# Variants of a minibinder against immunity protein YezG

The target is immunity protein YezG from Bacillus spizizenii.

Target sequence: MDTPKMGDLYQRIANQINEMIPSEWENVYLYAEILDDSSEVYFYFNIPGKNEFLYSHNIPEHFNVSEDIYDDLLIELQESFEELREEYEKNNPETWTNLTLKLDRTGQFSIDYNYEDVIASELNGSQRKAVWVYKNLGLMPKRKTVRDFLEDYIKTNEGKI

Starting binder: MKLLTYEEFRKLSQEERKAYLREYLKEKGKSEEDIKYVIKEARYIRDSSDYLFKRVEEALDEN

A model of the two together, with the target as the first chain:
């Protein structure tokens, strides 16, 4: 916790994630990429007793939940991370471009900030997502082109992933 | 269809962005599966910018 306001934001974010998941859950792995004029947030979660991780943007289809309600909740979550970045910037000379948030059902969580210049990255957004999902969850993308990229990426970066 | 500038696209609501992207991708000859995939991912990227269109093309493996 860096400031009291950041602590309040972490609690708000945890509550928002919980509200977005229409079932019981055990673990959440969340990615947030927040830039000056861009916000992207997604997460994966598993149901207690199951090892399968479900993708957050499949929630409406998987649970037959209103797409409009999910969209509104996701926008609110994105705004919370934008507010977190703004607060972080006030107290730090350098700010993050993306983060990994892990949360469990007991309310324990961690946040790892990453300062990579994602605009200058040699990897495009789909490739960065594939790498993140693989590193954190061990999952392979379903689409062939991205999967082929990741298979090659893993071979090239043997032992570093 | 009428192609929007990035500035015009940035002013669209999420539903308007979805409709625009669907029509754009249909004119590009993308399969319904590819369109559904791209719209699911791209419509959640909040701010419209030059970066958004780059992300749309990248999601479909356009180099």
């Amino acid at each position: 916790m860096d400031t009291p306001k950041m602590g309040d934001l972490y609690q708000r974010i945890a509550n928002q994630i919980n509200e977005m998941i229409p079932s019981e859950w055990e673990n959440v792995y969340l990615y947030a990429e927040i830039l000056d004029d861009s916000s992207e947030v997604y997460f994966y979660f598993n149901i207690p007793g199951k090892n399968e991780f479900l993708y957050s943007h499949n929630i409406p289809e998987h649970f037959n939940v209103s797409e409009d309600i999910y969209d509104d909740l996701l926008i609110e979550l994105q705004e919370s991370f934008e507010e977190l970045r703004e607060e972080y910037e006030k107290n730090n000379p350098e700010t993050w471009t993306n983060l990994t948030l892990k949360l469990d059902r007991t309310g324990q969580f961690s946040i790892d900030y990453n300062y990579e210049d994602v605009i200058a990255s040699e990897l495009n957004g789909s490739q960065r997502k594939a790498v993140w999902v693989y590193k954190n969850l061990g999952l392979m993308p379903k689409r062939k082109t991205v999967r082929d990229f990741l298979e090659d990426y893993i071979k090239t970066n043997e032992g570093k992933i | 269809m009428k192609l929007l500038t990035y500035e015009e696209f940035r002013k669209l609501s999420q539903e308007e962005r979805k409709a625009y992207l669907r029509e754009y991708l249909k004119e590009k000859g993308k399969s319904e599966e590819d369109i559904k995939y791209v719209i699911k991912e791209a419509r959640y990227i909040r701010d419209s910018s030059d970066y958004l269109f780059k992300r749309v093309e990248e999601a479909l493996d356009e180099n």

All structures and binding effects described here come from computation, not from experiments.

## Y44G and N63R

Swapping Y44G and N63R into the starting binder gives a predicted gain. The start has no reliably modelled placement, so there are no earlier contacts to compare. In the mutant, the backbone of G44 in helix 3 hydrogen-bonds to target Q78, while the binder's terminal R63 makes no lasting contact. Neither swap can be credited alone, and both carry forward.

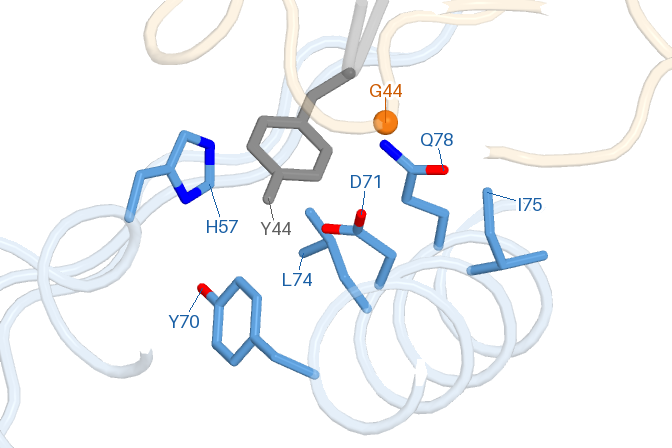
Y44G beside target H57, Y70, L74 and Q78, with the old side chain gray, the new residue orange and target residues blue. The close-ups each come from a single predicted structure, whose polar contacts are dashed; the text counts only contacts that most of the models share.

## R10K

R10K leaves predicted binding about level with the best design so far and is not kept. Neither residue at this helix 1 position holds onto the target here, and both are positive, which probably explains the tie.

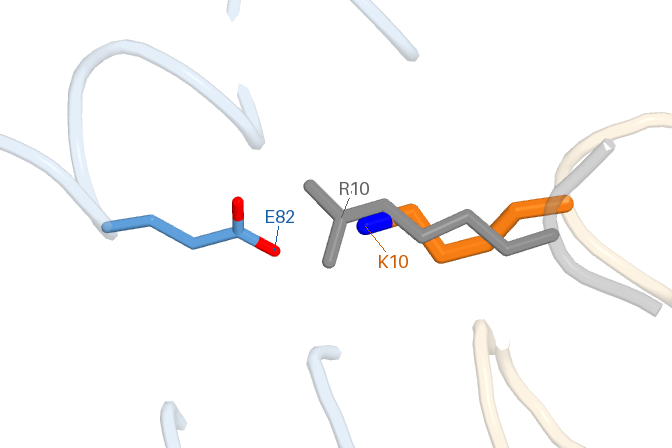
R10K shown with target E82.

## E58Q

Predicted affinity hardly moves with E58Q, so glutamate stays. Both versions of this helix 4 residue rest against target N124, and glutamine adds a hydrogen bond to the backbone of target G125. The negative charge seems dispensable.

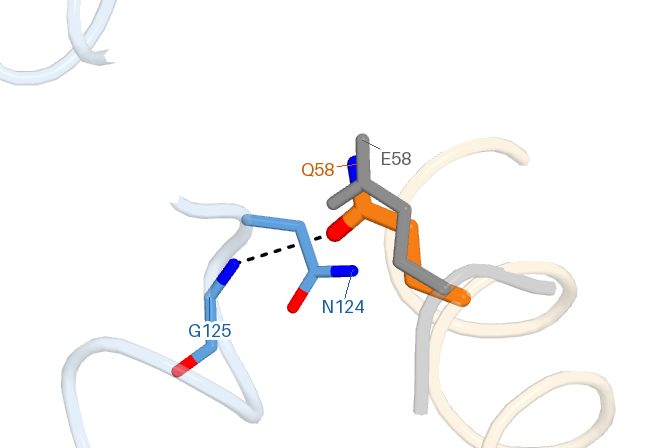
E58Q beside target N124 and G125.

## R43N and D61L

Together, R43N and D61L are predicted to be neutral and are set aside. R43 in helix 3 forms salt bridges with target E67 and D71 and lies against H57 and Y70, whereas asparagine only hydrogen-bonds to D71. In helix 4, D61 leans on target T145, while leucine just grazes target N124. New contacts elsewhere, such as binder K40 against target Y55, may offset these losses.

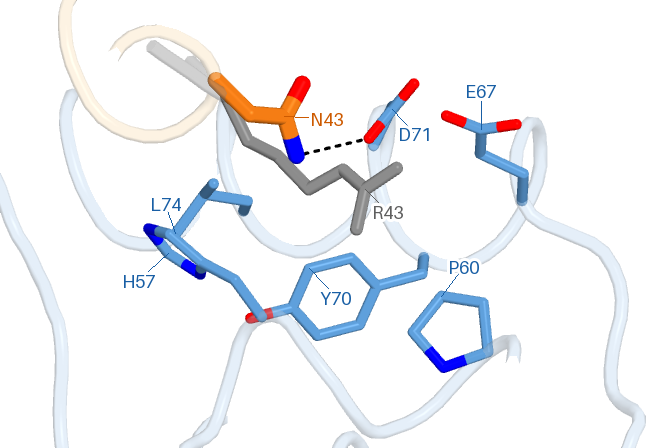
R43N among target H57, E67, Y70 and D71.

## Q14E

The modelled interaction is about as strong with Q14E, which is not adopted. This helix 2 residue still touches target D71, but now puts acid beside acid. The contacts do not explain why that repulsion goes unpunished.

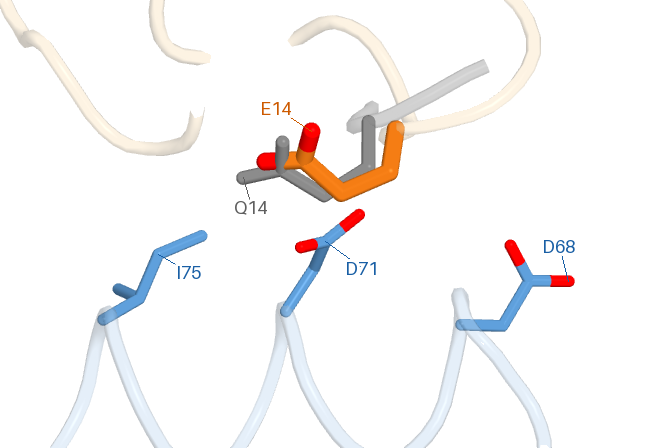
Q14E with target D68, D71 and I75.

## D47A

D47A brings a large predicted gain and joins Y44G and N63R in the best design so far. In the loop between helices 3 and 4, aspartate touches and hydrogen-bonds to target S38. Alanine keeps only the packing. The likely benefit is removing a negative charge near the target's acidic D36 and D37, which could easily outweigh a hydrogen bond. Binder helix 1 also engages, with Y6 hydrogen-bonding to target E82 and R10 pairing with target E79.

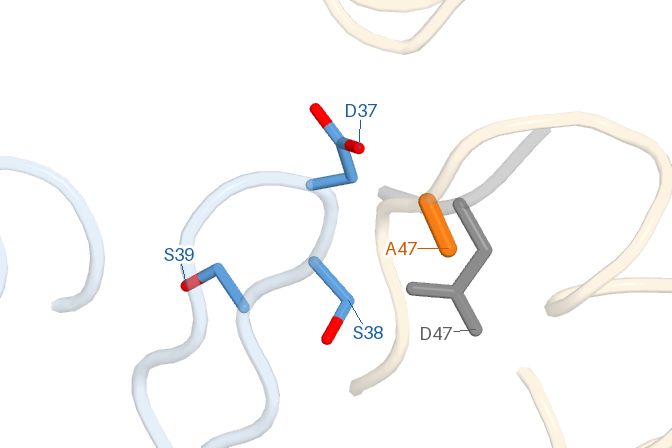
D47A next to target D37, S38 and S39.

## Y6Q

Predicted binding is weaker with Y6Q, and the mutant is dropped. The helix 1 tyrosine lies against target D37 and S38 and hydrogen-bonds to E82, while glutamine merely brushes D37. Binder R10 also loses its salt bridges to target E79 and E82. A larger or more hydrophobic side chain at position 6 may help seat this helix.

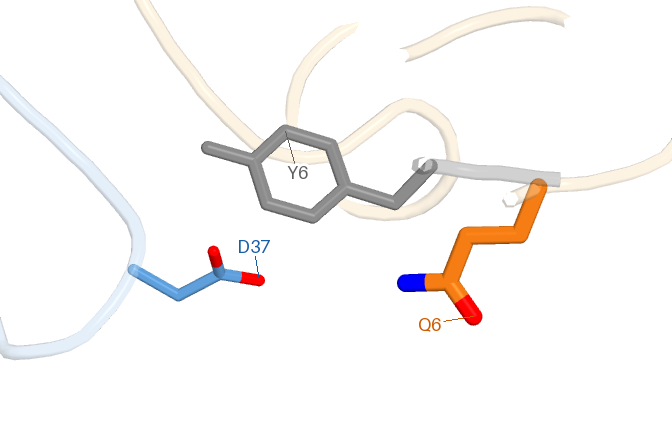
Y6Q near target D37, with the old binder superimposed on the new pose.

## E62T

E62T produces a slight predicted loss and is not kept. Near the end of helix 4, glutamate hydrogen-bonds to target N124 and Q127. Threonine bonds to target S126 instead and preserves the main-chain hydrogen bond with V146. Its shorter reach may account for the small cost, though binder Y51 also loses its hydrogen bond to target E33.

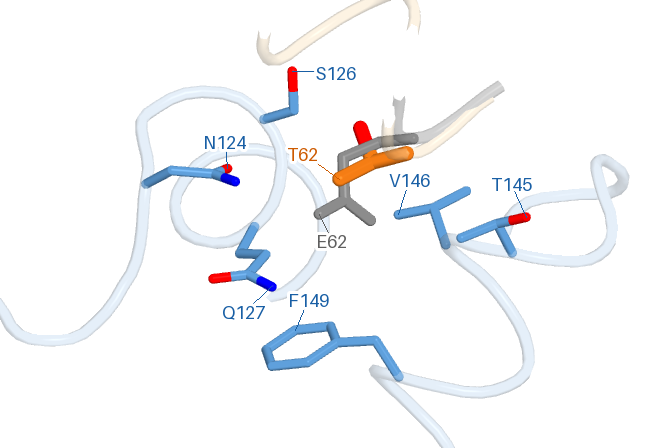
E62T with target N124, S126, Q127 and V146.

## Y6L and G44W

Combining Y6L with G44W makes little predicted difference, so neither carries forward. Leucine still meets target D37 but gives up the tyrosine's contacts with S38 and E82. Tryptophan covers target H57, Y70, D71 and L74, while glycine's backbone bonds to V41 and H57 disappear. A loss at one site could be cancelling a gain at the other, but this pair cannot establish that.

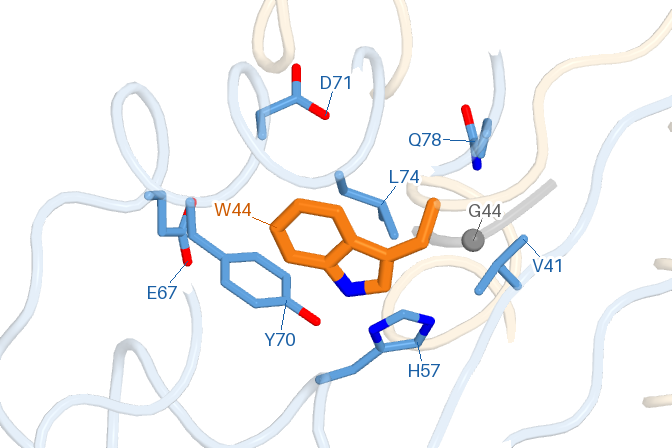
G44W among target V41, H57, Y70, D71 and L74.

## S48Y

With S48Y, predicted affinity is essentially unchanged, and serine remains. This loop residue bonds to target D37 backbone to backbone, which either side chain allows. The ring adds packing against D37 without evident benefit.

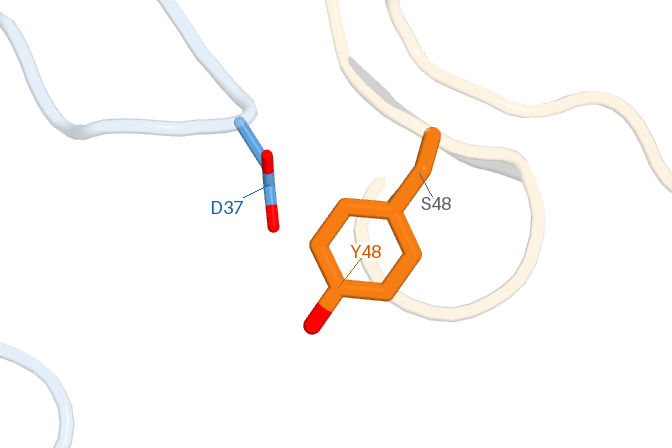
S48Y beside target D37.

## R46M

R46M has no clear effect on predicted binding and is left out. Methionine retains the loop's backbone bond with target S39 and its packing against I75, but loses arginine's hydrogen bond to Q78 and salt bridge to E79. The main chain and the side chain's hydrocarbon portion may therefore matter more than the charged tip.

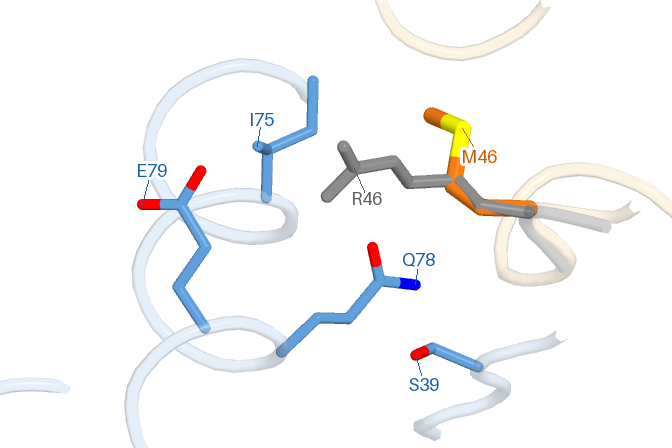
R46M with target S39, I75, Q78 and E79.

## R55Y and E58Y

The modelled interaction gets far weaker with R55Y and E58Y, and both helix 4 swaps are discarded. Binder R55 forms salt bridges with target E33 and E40, which tyrosine trades for hydrogen bonds to E40 and K129. Binder Y58 spreads beyond target N124 onto Q127, T145 and F149, but loses glutamate's bond to the G125 backbone.

Leaving the target's acidic pair without its positive partner is a plausible cause, although the bulk at 58 could also contribute. Broader contact does not guarantee stronger predicted binding.

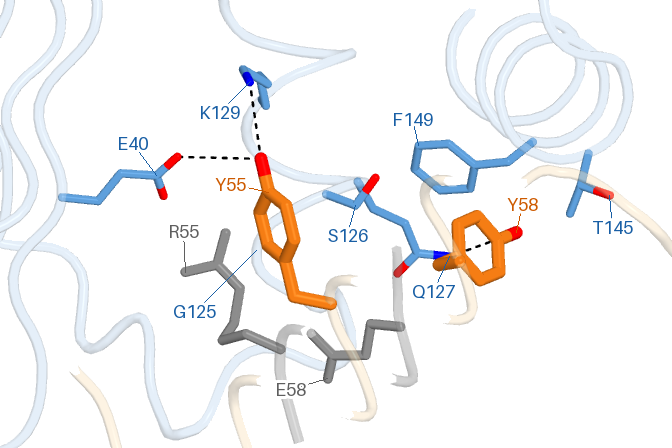
R55Y and E58Y with target E40, S126, Q127, K129, T145 and F149.

## G44Y

Predicted affinity is higher with G44Y, which becomes part of the best design so far. Tyrosine gives up glycine's backbone bonds to target V41 and H57, keeps the one to Q78, and settles against H57, Y70 and L74. Covering this aromatic and aliphatic patch probably supplies the gain.

This restores the starting residue. Its earlier removal came with N63R and preceded D47A, so that mutant never showed glycine itself to be preferable.

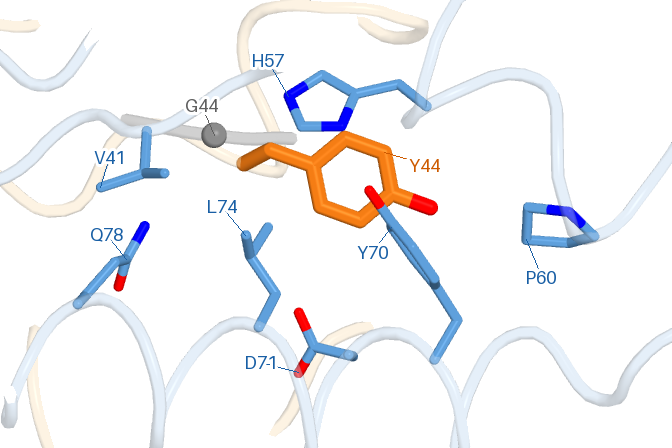
G44Y among target H57, Y70, L74 and Q78.

## K54V

The predicted effect of K54V is negative, so lysine stays. Neither residue is in sustained contact with the target, leaving no direct explanation. Valine's branched side chain is generally poor in helices and might disturb helix 4. Elsewhere, binder R46 switches its salt bridge from target E79 to D71.

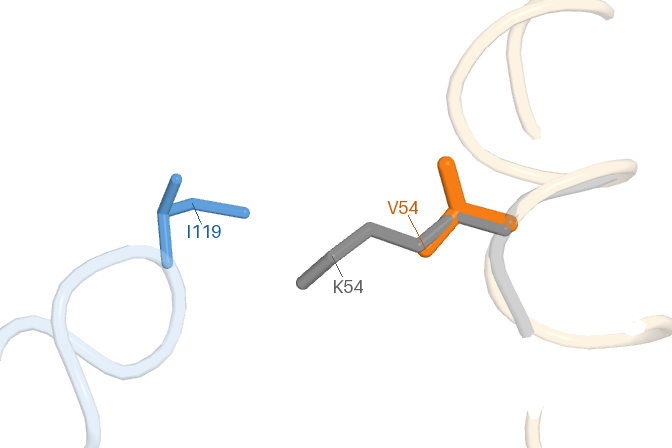
K54V shown with target I119.

## Y44G and A59I

Y44G paired with A59I leaves the modelled interaction much as it was, and neither swap is retained. Glycine again exchanges ring packing for backbone bonds to target V41 and H57. In helix 4, isoleucine only skims target S126, as alanine does. Since tyrosine beats glycine when compared alone, A59I may be compensating, though its contacts do not show how.

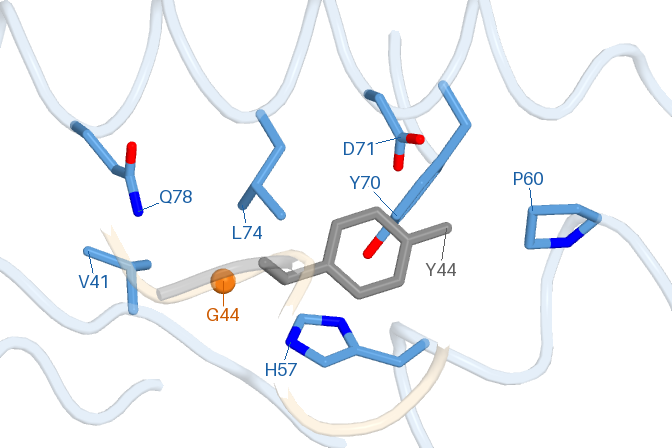
Y44G with target V41, H57, Y70, L74 and Q78.

## E62Q

Predicted binding holds steady with E62Q, which is not taken up. Glutamine loses contact with target N124 but keeps the hydrogen bond to Q127 and the backbone bond with V146. Alongside E62T, this suggests that reaching Q127 counts for more than carrying a charge.

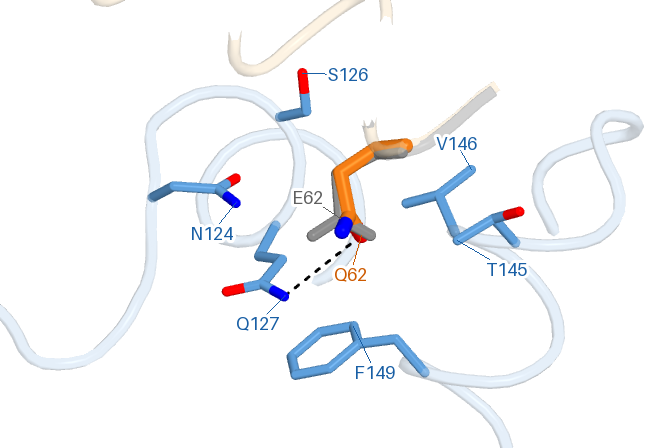
E62Q beside target N124, S126, Q127 and V146.

## What the predictions favor

The best design overall is the G44Y mutant. It differs from the start only by D47A and N63R, and its predicted binding is far stronger, with a confidently modelled interface.

Final binder: MKLLTYEEFRKLSQEERKAYLREYLKEKGKSEEDIKYVIKEARYIRASSDYLFKRVEEALDER

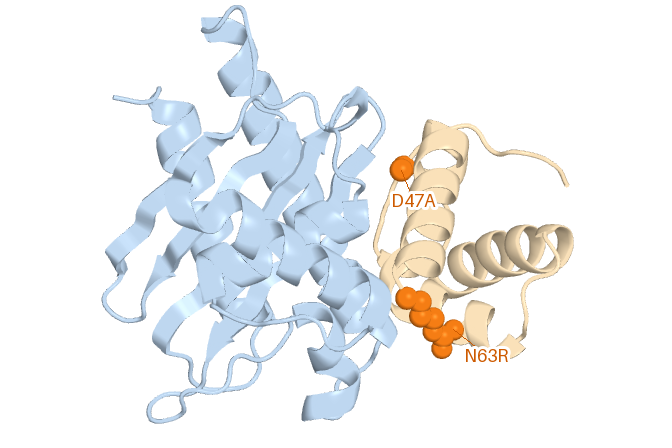
The final complex, with the target pale blue, the binder pale orange and the side chains from D47A and N63R as orange spheres.

At the centre of the interface, the predictions favor a loop whose backbone at binder positions 46 and 48 pairs with target S39 and D37. Between them, small, uncharged A47 gives the largest predicted gain of any single swap. Nearby, tyrosine at binder position 44 is preferred for covering target H57, Y70 and L74.

On helix 1, the models favor Y6 against target D37 and S38, with R10 facing the acidic E79 and E82. On helix 4, they support keeping positive R55 opposite target E33 and E40, and a long polar residue at 62 that reaches target Q127. Binder R63 bonds to target T145 through its backbone, but its contribution is never isolated. Charge looks less important at binder positions 14, 46, 58 and 62.

The predictions argue against aspartate at binder position 47, glutamine at 6, valine at 54, the paired tyrosines at 55 and 58 and, more mildly, threonine at 62.